Q: What is the target?

A: A carrier domain-containing protein from Alphaproteobacteria. The site is largely helical, with flanking loops.

Q: Here is the target sequence: MSDKASIVQFLIAALEKKRGPVPGADAVEQERYRYLDGGHVDSFALLHFIMEIEAEYGITLTAEDTQSDEFRWIGGLAGLIAGKLG

And the starting nanobody: QVQLQESGGGLVQPGGSLRLSCAASGLTYNNYAMSWYRQAPGKERELVATTLHGLGSPQYADSVKGRFTISRDNAKNTVSLQMNSLKPEDTAVYYCNLSFFQRILFRDYWGQGTQVTVSS

Co-folded model of the target and the binder:
């Protein structure tokens, strides 16, 4: 469960529960989706999303992490998470 | 413990402006939402505005969109609510709220409130 591909699938599933289908024909295209730039994820949904990640992987997402560009798209966030898992 | 202190309330004429501030201390959480709620006499408490460190879009009640702006001062763990074009129906006690997850449990803290009165 700690490789990037499995993290991407977790993130897609979590985002789809909140706002509907992640665009892209396959995981490679879906990884590029910038889920924060469209303005569709409200503050409470995002807070819950962060909690889901922290609980699933036993990690902490800091202010530095959440303010990074990596945080704003699925592939970047998966990389951030994978990096914390070592 | 987290403590929230509101300031900036007062009496203002219709069409006037006020700026509320909420200072948070005792924070040990990395991710939290800060919100303003209000409660007019005889009414239920309602959400006015919320922000999560500037992540995602700020959320506003329909009745205040275009008139109120929530903002955060990074340096001081302070959230502010700029209230313009005030109307008598904005009269209420305004409360600062800080919300977060402690693991999977939703938790929040409330300030004591600050009175805003809009009257001619």
């Amino acid at each position: 469960m700690s490789d990037k591909a499995s993290i991407v699938q977790f993130l897609i599933a979590a985002l789809e529960k909140k706002r509907g289908p992640v665009p892209g024909a396959d995981a490679v295209e879906q990884e590029r989706y910038r889920y924060l730039d469209g303005g569709h994820v409200d503050s409470f949904a995002l807070l819950h999303f962060i909690m889901e990640i922290e609980a699933e992987y036993g990690i902490t997402l800091t202010a530095e992490d959440t303010q990074s560009d990596e945080f704003r798209w699925i592939g970047g966030l998966a990389g951030l998470i994978a990096g914390k898992l070592g | 413990q987290v403590q929230l202190q509101e300031s900036g309330g007062g009496l203002v004429q219709p069409g006037g402006s006020l700026r509320l501030s909420c200072a948070a201390s005792g924070l040990t959480y990395n991710n939290y939402a800060m919100s303003w709620y209000r409660q007019a006499p005889g009414k239920e408490r309602e959400l006015v505005a919320t922000t999560l460190h500037g992540l995602g879009s700020p959320q506003y009640a329909d009745s205040v969109k275009g008139r109120f702006t929530i903002s955060r001062d990074n340096a001081k763990n302070t959230v502010s609510l700029q209230m313009n074009s005030l109307k008598p129906e904005d009269t209420a006690v305004y409360y600062c709220n800080l919300s977060f997850f402690q693991r999977i449990l939703f938790r929040d803290y409330w300030g004591q409130g600050t009175q805003v009165t809009v009257s001619s």

How should I read the comparisons?

A: Structures and binding effects all come from computational prediction, not measurement. Numbering runs sequentially along each chain, without an antibody scheme. Each variant alters the binder and is compared with the reference, the best design so far.

Q: Does p.Asn30His + p.Leu55Ser strengthen binding?

A: No, predicted binding gets much weaker, with no reliable pose. Asn30 in CDR1 only grazes the target, but Leu55 in CDR2 rests against target Leu46 and Thr66. Small, polar serine probably cannot replace that hydrophobic contact.

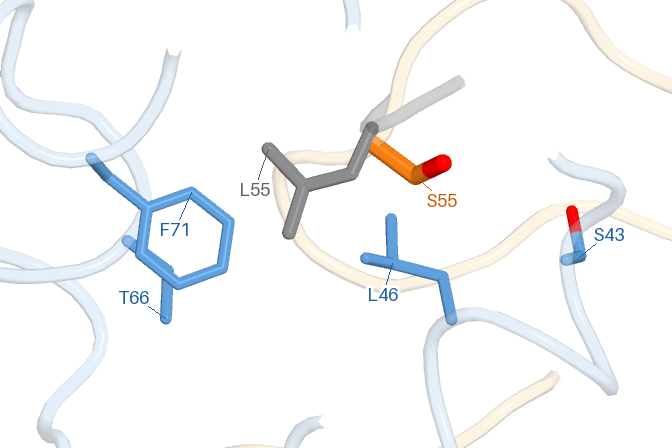
p.Leu55Ser overlaid on the earlier pose near target Leu46 and Thr66, with the old side chain gray, the new orange and target residues blue. Here and below, any dashes link polar atoms that lie close in one sampled model; the text follows the consensus of the predictions, so the two can differ.

Q: Assume p.Phe101Val + p.Ile104Gly is introduced. Is binding predicted to drop?

A: Yes, sharply, and the placement becomes uncertain. In the reference's CDR3, Phe101 covers target Leu47, His48 and Met51, while Ile104 also meets Met51. Shrinking both likely leaves that patch exposed.

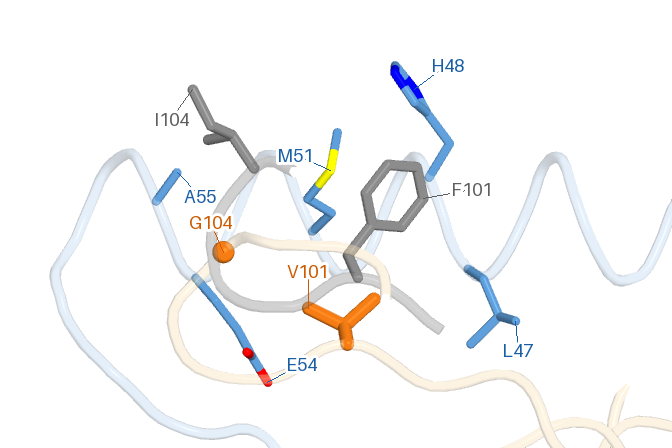
p.Phe101Val + p.Ile104Gly beside target Leu47, His48 and Met51.

Q: Does binding survive p.Leu52Arg + p.Phe101Leu intact?

A: No, it is predicted to weaken greatly, without a dependable pose. Leu52 in CDR2 lies against target Ser43, Leu46 and Leu47, an unlikely home for a charge. Losing the Phe101 ring may compound that.

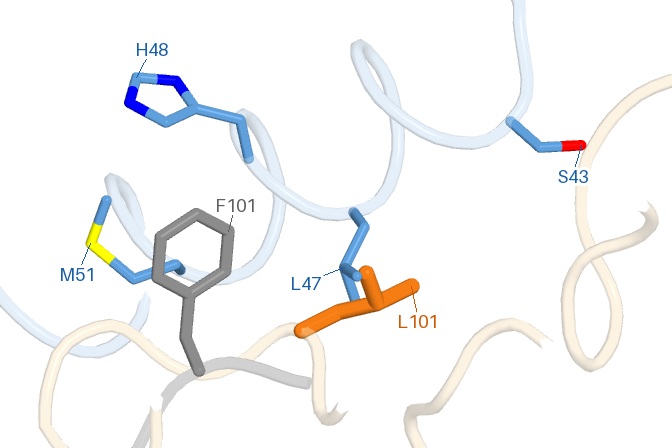
p.Phe101Leu overlaid on the earlier pose near target Leu47, His48 and Met51.

Q: p.Leu52Phe + p.Ser57Leu: good idea or bad for binding?

A: Good: predicted affinity rises, and this becomes the reference. The larger Phe52 keeps leucine's contacts and reaches target Ile50. Leu57 in CDR2 brushes target Leu36, Ser43 and Leu46, a greasier set than serine's Gly39, Val41 and Ser43. Binder Gln59 gains hydrogen bonds to the backbone of target Val41 and Ser43, while binder Leu55 leaves target Leu46. Fuller hydrophobic coverage plausibly helps, though neither substitution is isolated.

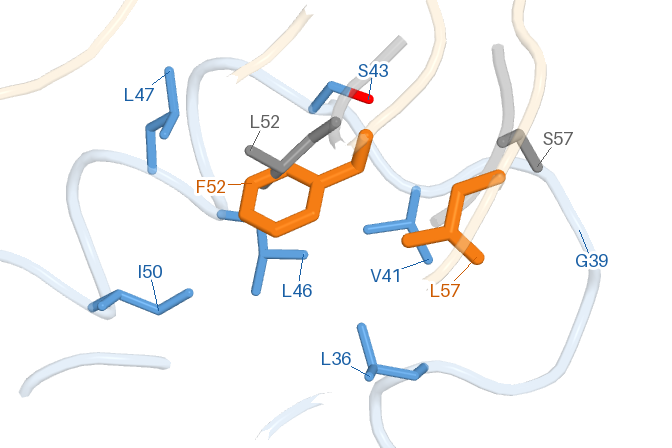
p.Leu52Phe + p.Ser57Leu among target Leu36, Leu46, Leu47 and Ile50.

Q: Does p.Leu57Ser + p.Ser99Lys push affinity up or down?

A: Far down, by prediction, and the binder sits differently. Ser57 has no lasting contact, and position 99 in CDR3 trades target Phe44 for Met51. Long, charged lysine may not fit where serine does.

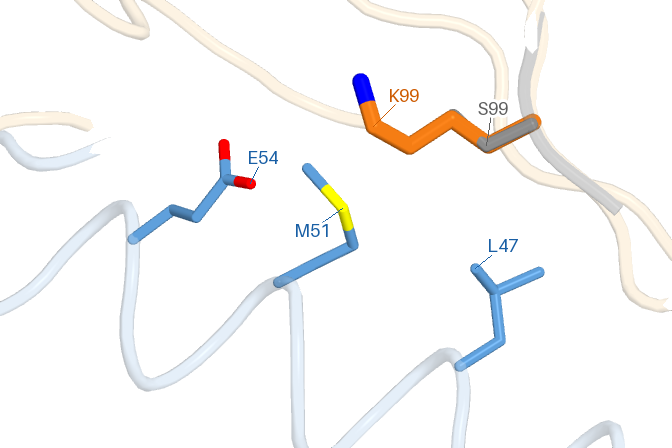
p.Ser99Lys near target Leu47, Met51 and Glu54, with the old binder overlaid on the new pose.

Q: If I introduce p.Ala33Val + p.Gly54Thr, does binding go down?

A: No, it is predicted to go up, making this the reference. In CDR1, Val33 settles against target Ser43, Phe44 and Leu47, which alanine only skims. In CDR2, glycine just reaches target Gln67, whereas Thr54 rests on Ala63 and Gln67 and hydrogen-bonds to Thr66. Both seem to fill spare room with suitable chemistry.

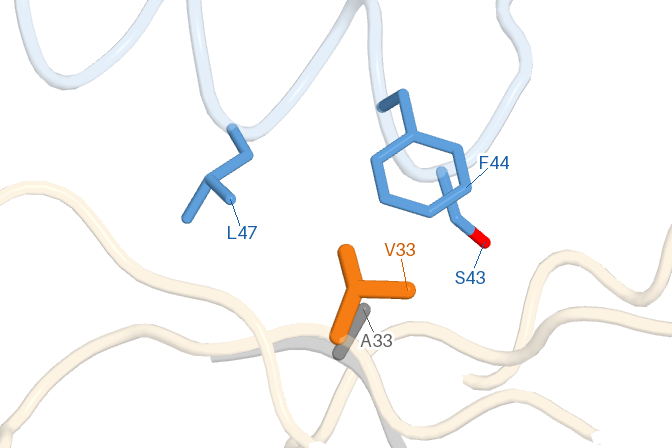
p.Ala33Val against target Ser43, Phe44 and Leu47.

Q: Does p.Asn30Arg + p.Phe52Leu tighten binding?

A: No, modelled binding gets much weaker. Asn30 now leans on target Thr62, a contact arginine loses. Leu52 holds target Leu46 and Leu47 but falls short of Ile50. Either loss could matter, and binder Leu55 returning to target Leu46 does not compensate.

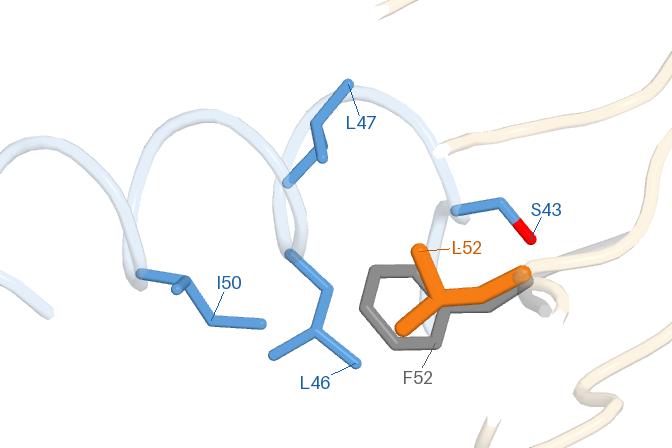
p.Phe52Leu beside target Leu46, Leu47 and Ile50.

Q: Assume p.Ser99Gly + p.Arg103Lys. Is a drop predicted?

A: Yes, a steep one, with no trustworthy pose. Ser99 only grazes target Phe44 and Leu47, and Arg103 target Met51, so contacts explain little. Glycine might loosen CDR3.

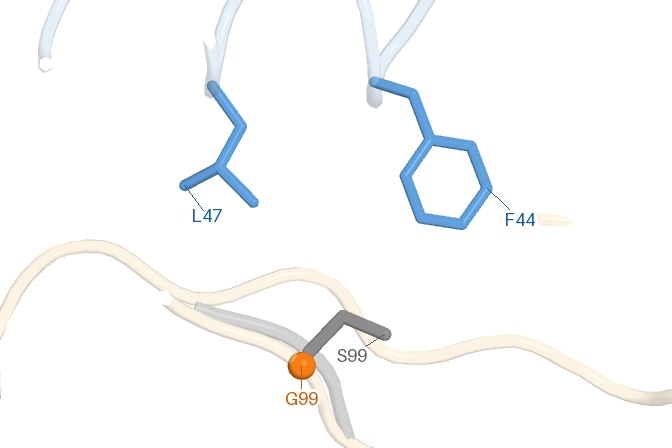
p.Ser99Gly overlaid on the earlier pose near target Phe44 and Leu47.

Q: Does binding come through p.Asn30Ile + p.Tyr32Ala unharmed?

A: No, it is predicted to weaken. Ile30 gives up asparagine's contact with target Thr62, perhaps because that loop suits a small polar partner. Position 32 in CDR1 skims target Leu47 either way.

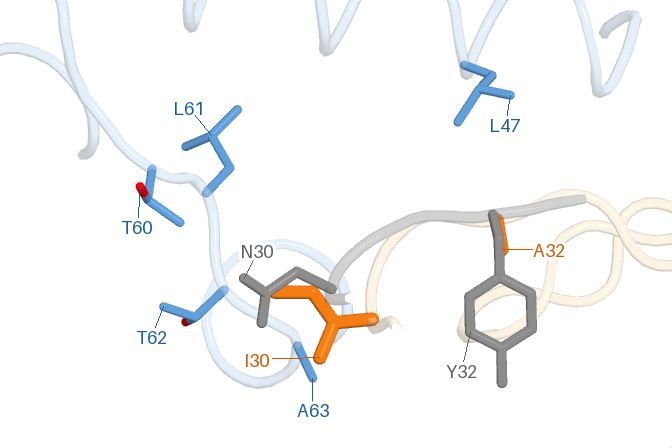
p.Asn30Ile + p.Tyr32Ala near target Leu47 and Thr62.

Q: Is p.Tyr32Ile + p.Leu57Phe a good or bad idea?

A: Neither, really: predicted binding holds steady, and the reference stays. Ile32 still just brushes target Leu47. Phe57 turns light touches into packing on target Leu36, Val41 and Leu46, and its backbone hydrogen-bonds to Ser43. Binder Thr54, however, loses its packing and its bond to target Thr66, gaining a backbone bond to target Gln67, which binder Leu55 now meets too. Gains and losses apparently cancel.

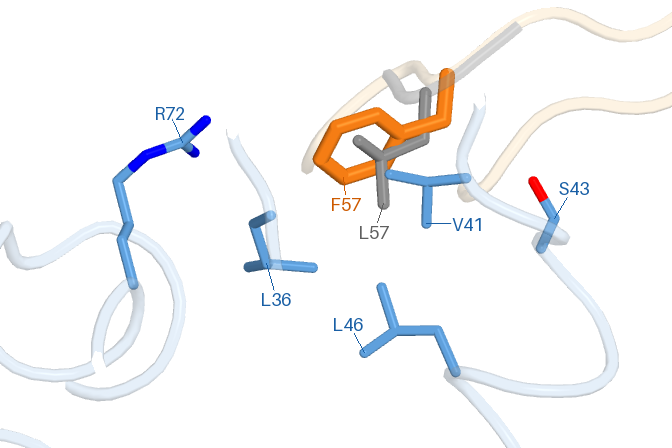
p.Leu57Phe beside target Leu36, Val41, Ser43 and Leu46.

Q: Which way does p.Gln59Glu + p.Phe101Leu move affinity?

A: Steeply down, in the prediction. Gln59 in CDR2 lies against target Asp42, so glutamate brings like charges together, probably repelling. Leu101 keeps target Leu47 and Met51 but misses His48, and binder Ile104 slips off Met51.

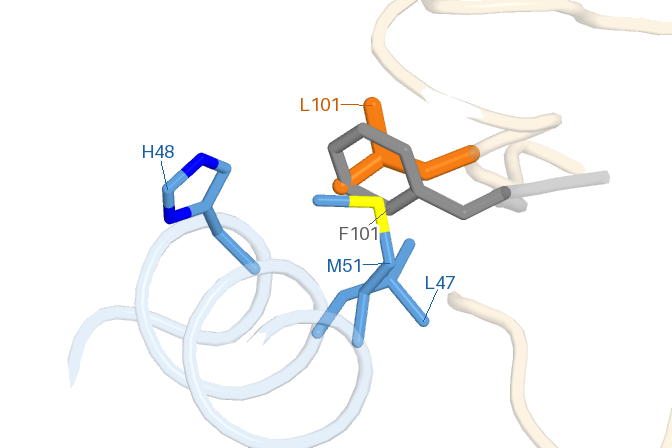
p.Phe101Leu beside target Leu47, His48 and Met51.

Q: So with p.Thr50Val + p.Phe101Ser, does binding fall?

A: Yes, heavily by prediction, and no pose is convincing. Thr50 in CDR2 touches target Phe44, and valine keeps its shape without the hydroxyl. Replacing the broad Phe101 ring with serine seems the harsher change.

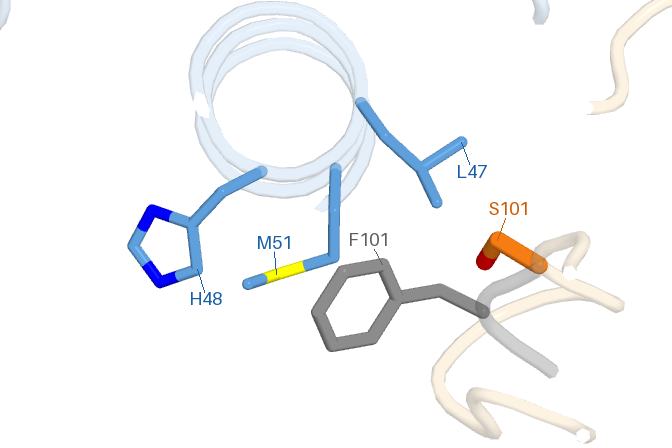
p.Phe101Ser overlaid on the earlier pose near target Leu47, His48 and Met51.

Q: Does p.Leu55Pro + p.Leu57Thr strengthen binding?

A: No, expected binding is far weaker and the placement unresolved. Leu55 now rests on target Phe71, and Leu57 borders target Leu36 and Leu46. Both replacements offer less hydrophobic reach, and proline may distort CDR2.

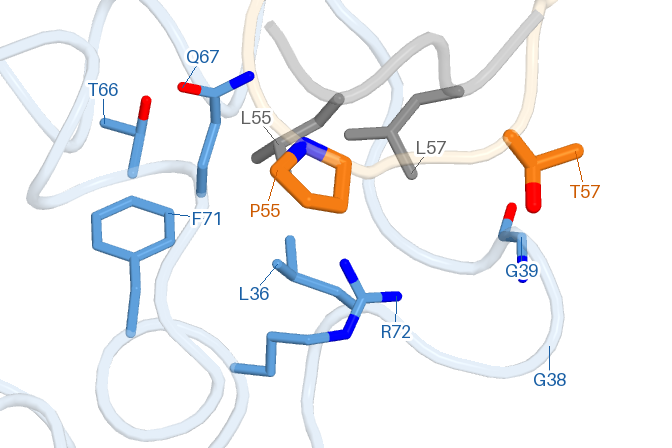
p.Leu55Pro + p.Leu57Thr overlaid on the earlier pose near target Leu36 and Phe71.

Q: Suppose p.Ser35Gly + p.Phe52Arg. Is binding predicted to drop?

A: Yes, severely, with no reliable pose. Ser35 in CDR1 hardly reaches target Phe44. The likelier cause is arginine's charge replacing a ring that covers target Leu46, Leu47 and Ile50.

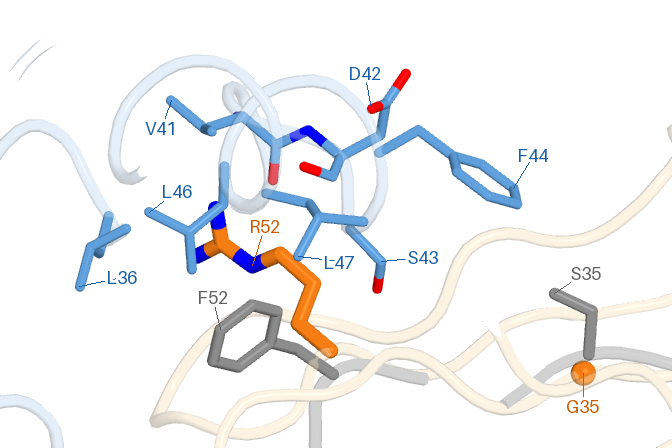
p.Ser35Gly + p.Phe52Arg overlaid on the earlier pose near target Phe44, Leu46 and Leu47.

Q: Does binding survive p.Ser35Asn + p.Leu57Asn?

A: No, it is predicted to weaken greatly. Asn35 presses on target Phe44, as does binder Phe106, while binder Thr50 loses it. Asn57 leaves its hydrophobic neighbours to hydrogen-bond with the backbone of target Gly39, and binder Leu55 leaves target Phe71. The new contacts seem poor replacements.

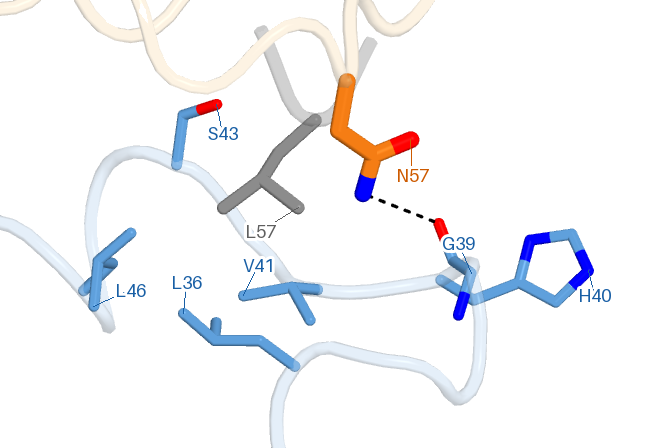
p.Leu57Asn near target Leu36, Gly39 and Leu46.

Q: p.Val33Leu + p.Phe52Ala: good or bad?

A: Bad: computed binding plunges and the pose is uncertain. Leucine may crowd valine's place against target Ser43, Phe44 and Leu47, while alanine likely leaves a hollow over target Leu46 and Ile50.

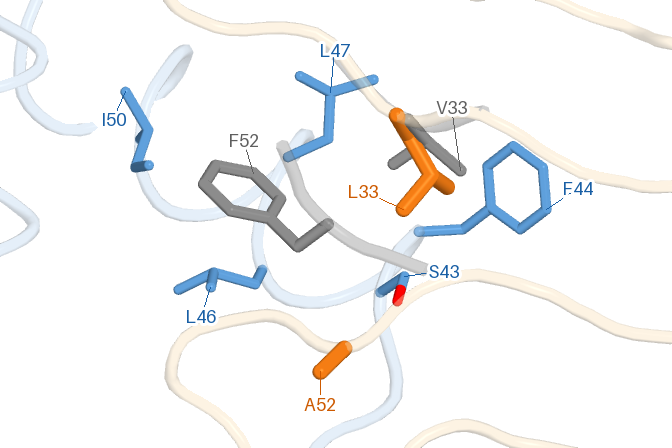
p.Val33Leu + p.Phe52Ala overlaid on the earlier pose near target Phe44, Leu47 and Ile50.

Q: Does p.Phe52Val + p.Phe101His send affinity up or down?

A: Far down, as modelled, with no settled placement. The two phenylalanines flank target Leu47. Valine is shorter and histidine more polar, so both probably cover this hydrophobic stretch less well.

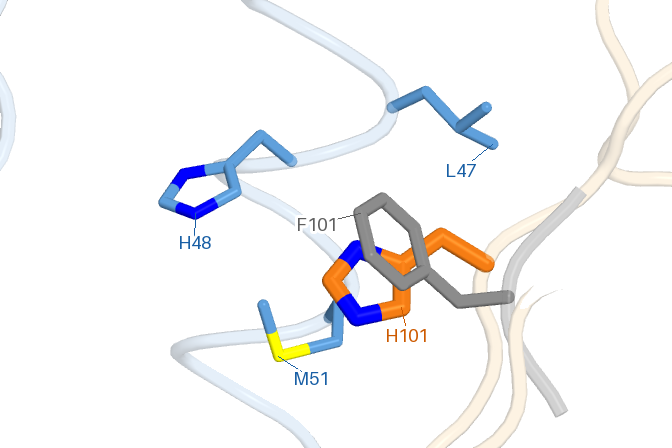
p.Phe101His overlaid on the earlier pose near target Leu47, His48 and Met51.

Q: If I make p.Asn30Gly + p.Gln59Tyr, does binding go down?

A: Yes, a large drop is predicted, without a credible pose. Glycine removes the side chain meeting target Thr62, and tyrosine may be too bulky for glutamine's place beside target Asp42.

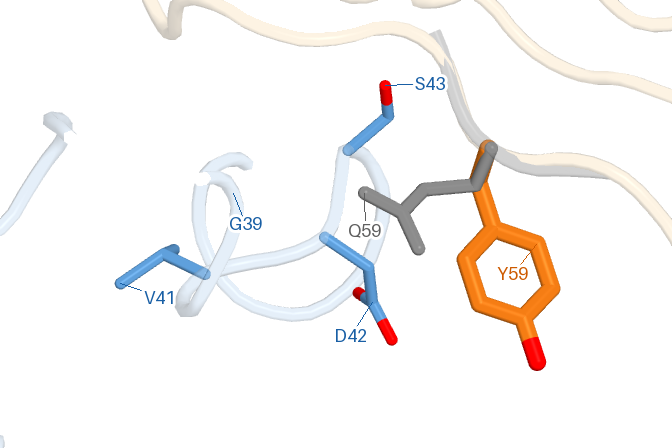
p.Gln59Tyr overlaid on the earlier pose near target Val41, Asp42 and Ser43.

Q: Does p.Phe52Asn + p.Phe101Arg improve binding?

A: No, predicted binding is much weaker and the placement unreliable. Polar and charged groups replace the rings covering target Leu46, Leu47, Ile50 and Met51, presumably forfeiting that hydrophobic burial.

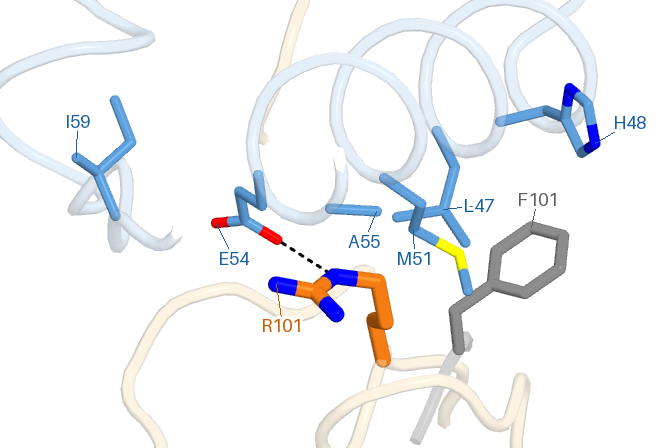
p.Phe101Arg near target Leu47, Met51 and Glu54.

Q: Which design is best overall?

A: The one carrying p.Ala33Val + p.Leu52Phe + p.Gly54Thr + p.Ser57Leu, predicted to bind far better than the start, with a confidently modelled interface: QVQLQESGGGLVQPGGSLRLSCAASGLTYNNYVMSWYRQAPGKERELVATTFHTLGLPQYADSVKGRFTISRDNAKNTVSLQMNSLKPEDTAVYYCNLSFFQRILFRDYWGQGTQVTVSS

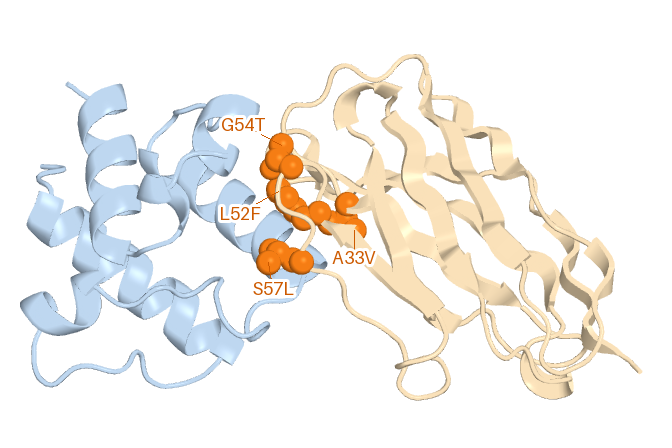
The final complex, with the target pale blue, the binder pale orange and side chains differing from the start as orange spheres.

Q: What does this target want from a binder?

A: The predictions favor hydrophobic cover over target Phe44, Leu46, Leu47, Ile50 and Met51, supplied by binder Phe52 and Phe101, with compact Val33 and Thr50, plus Ile104. Nearby, they favor binder Leu55 against target Phe71 and leucine or possibly phenylalanine at binder position 57.

At the rim, they favor neutral polar binder residues: Asn30 at target Thr62, Asn31 bonding to the backbone of target Leu61, Thr54 bonding to target Thr66, and Gln59 beside target Asp42.

They disfavor shrinking or charging either central phenylalanine, putting small polar residues at binder positions 55 or 57, and facing target Asp42 with an acid. Because the substitutions come in pairs, each individual preference remains an inference.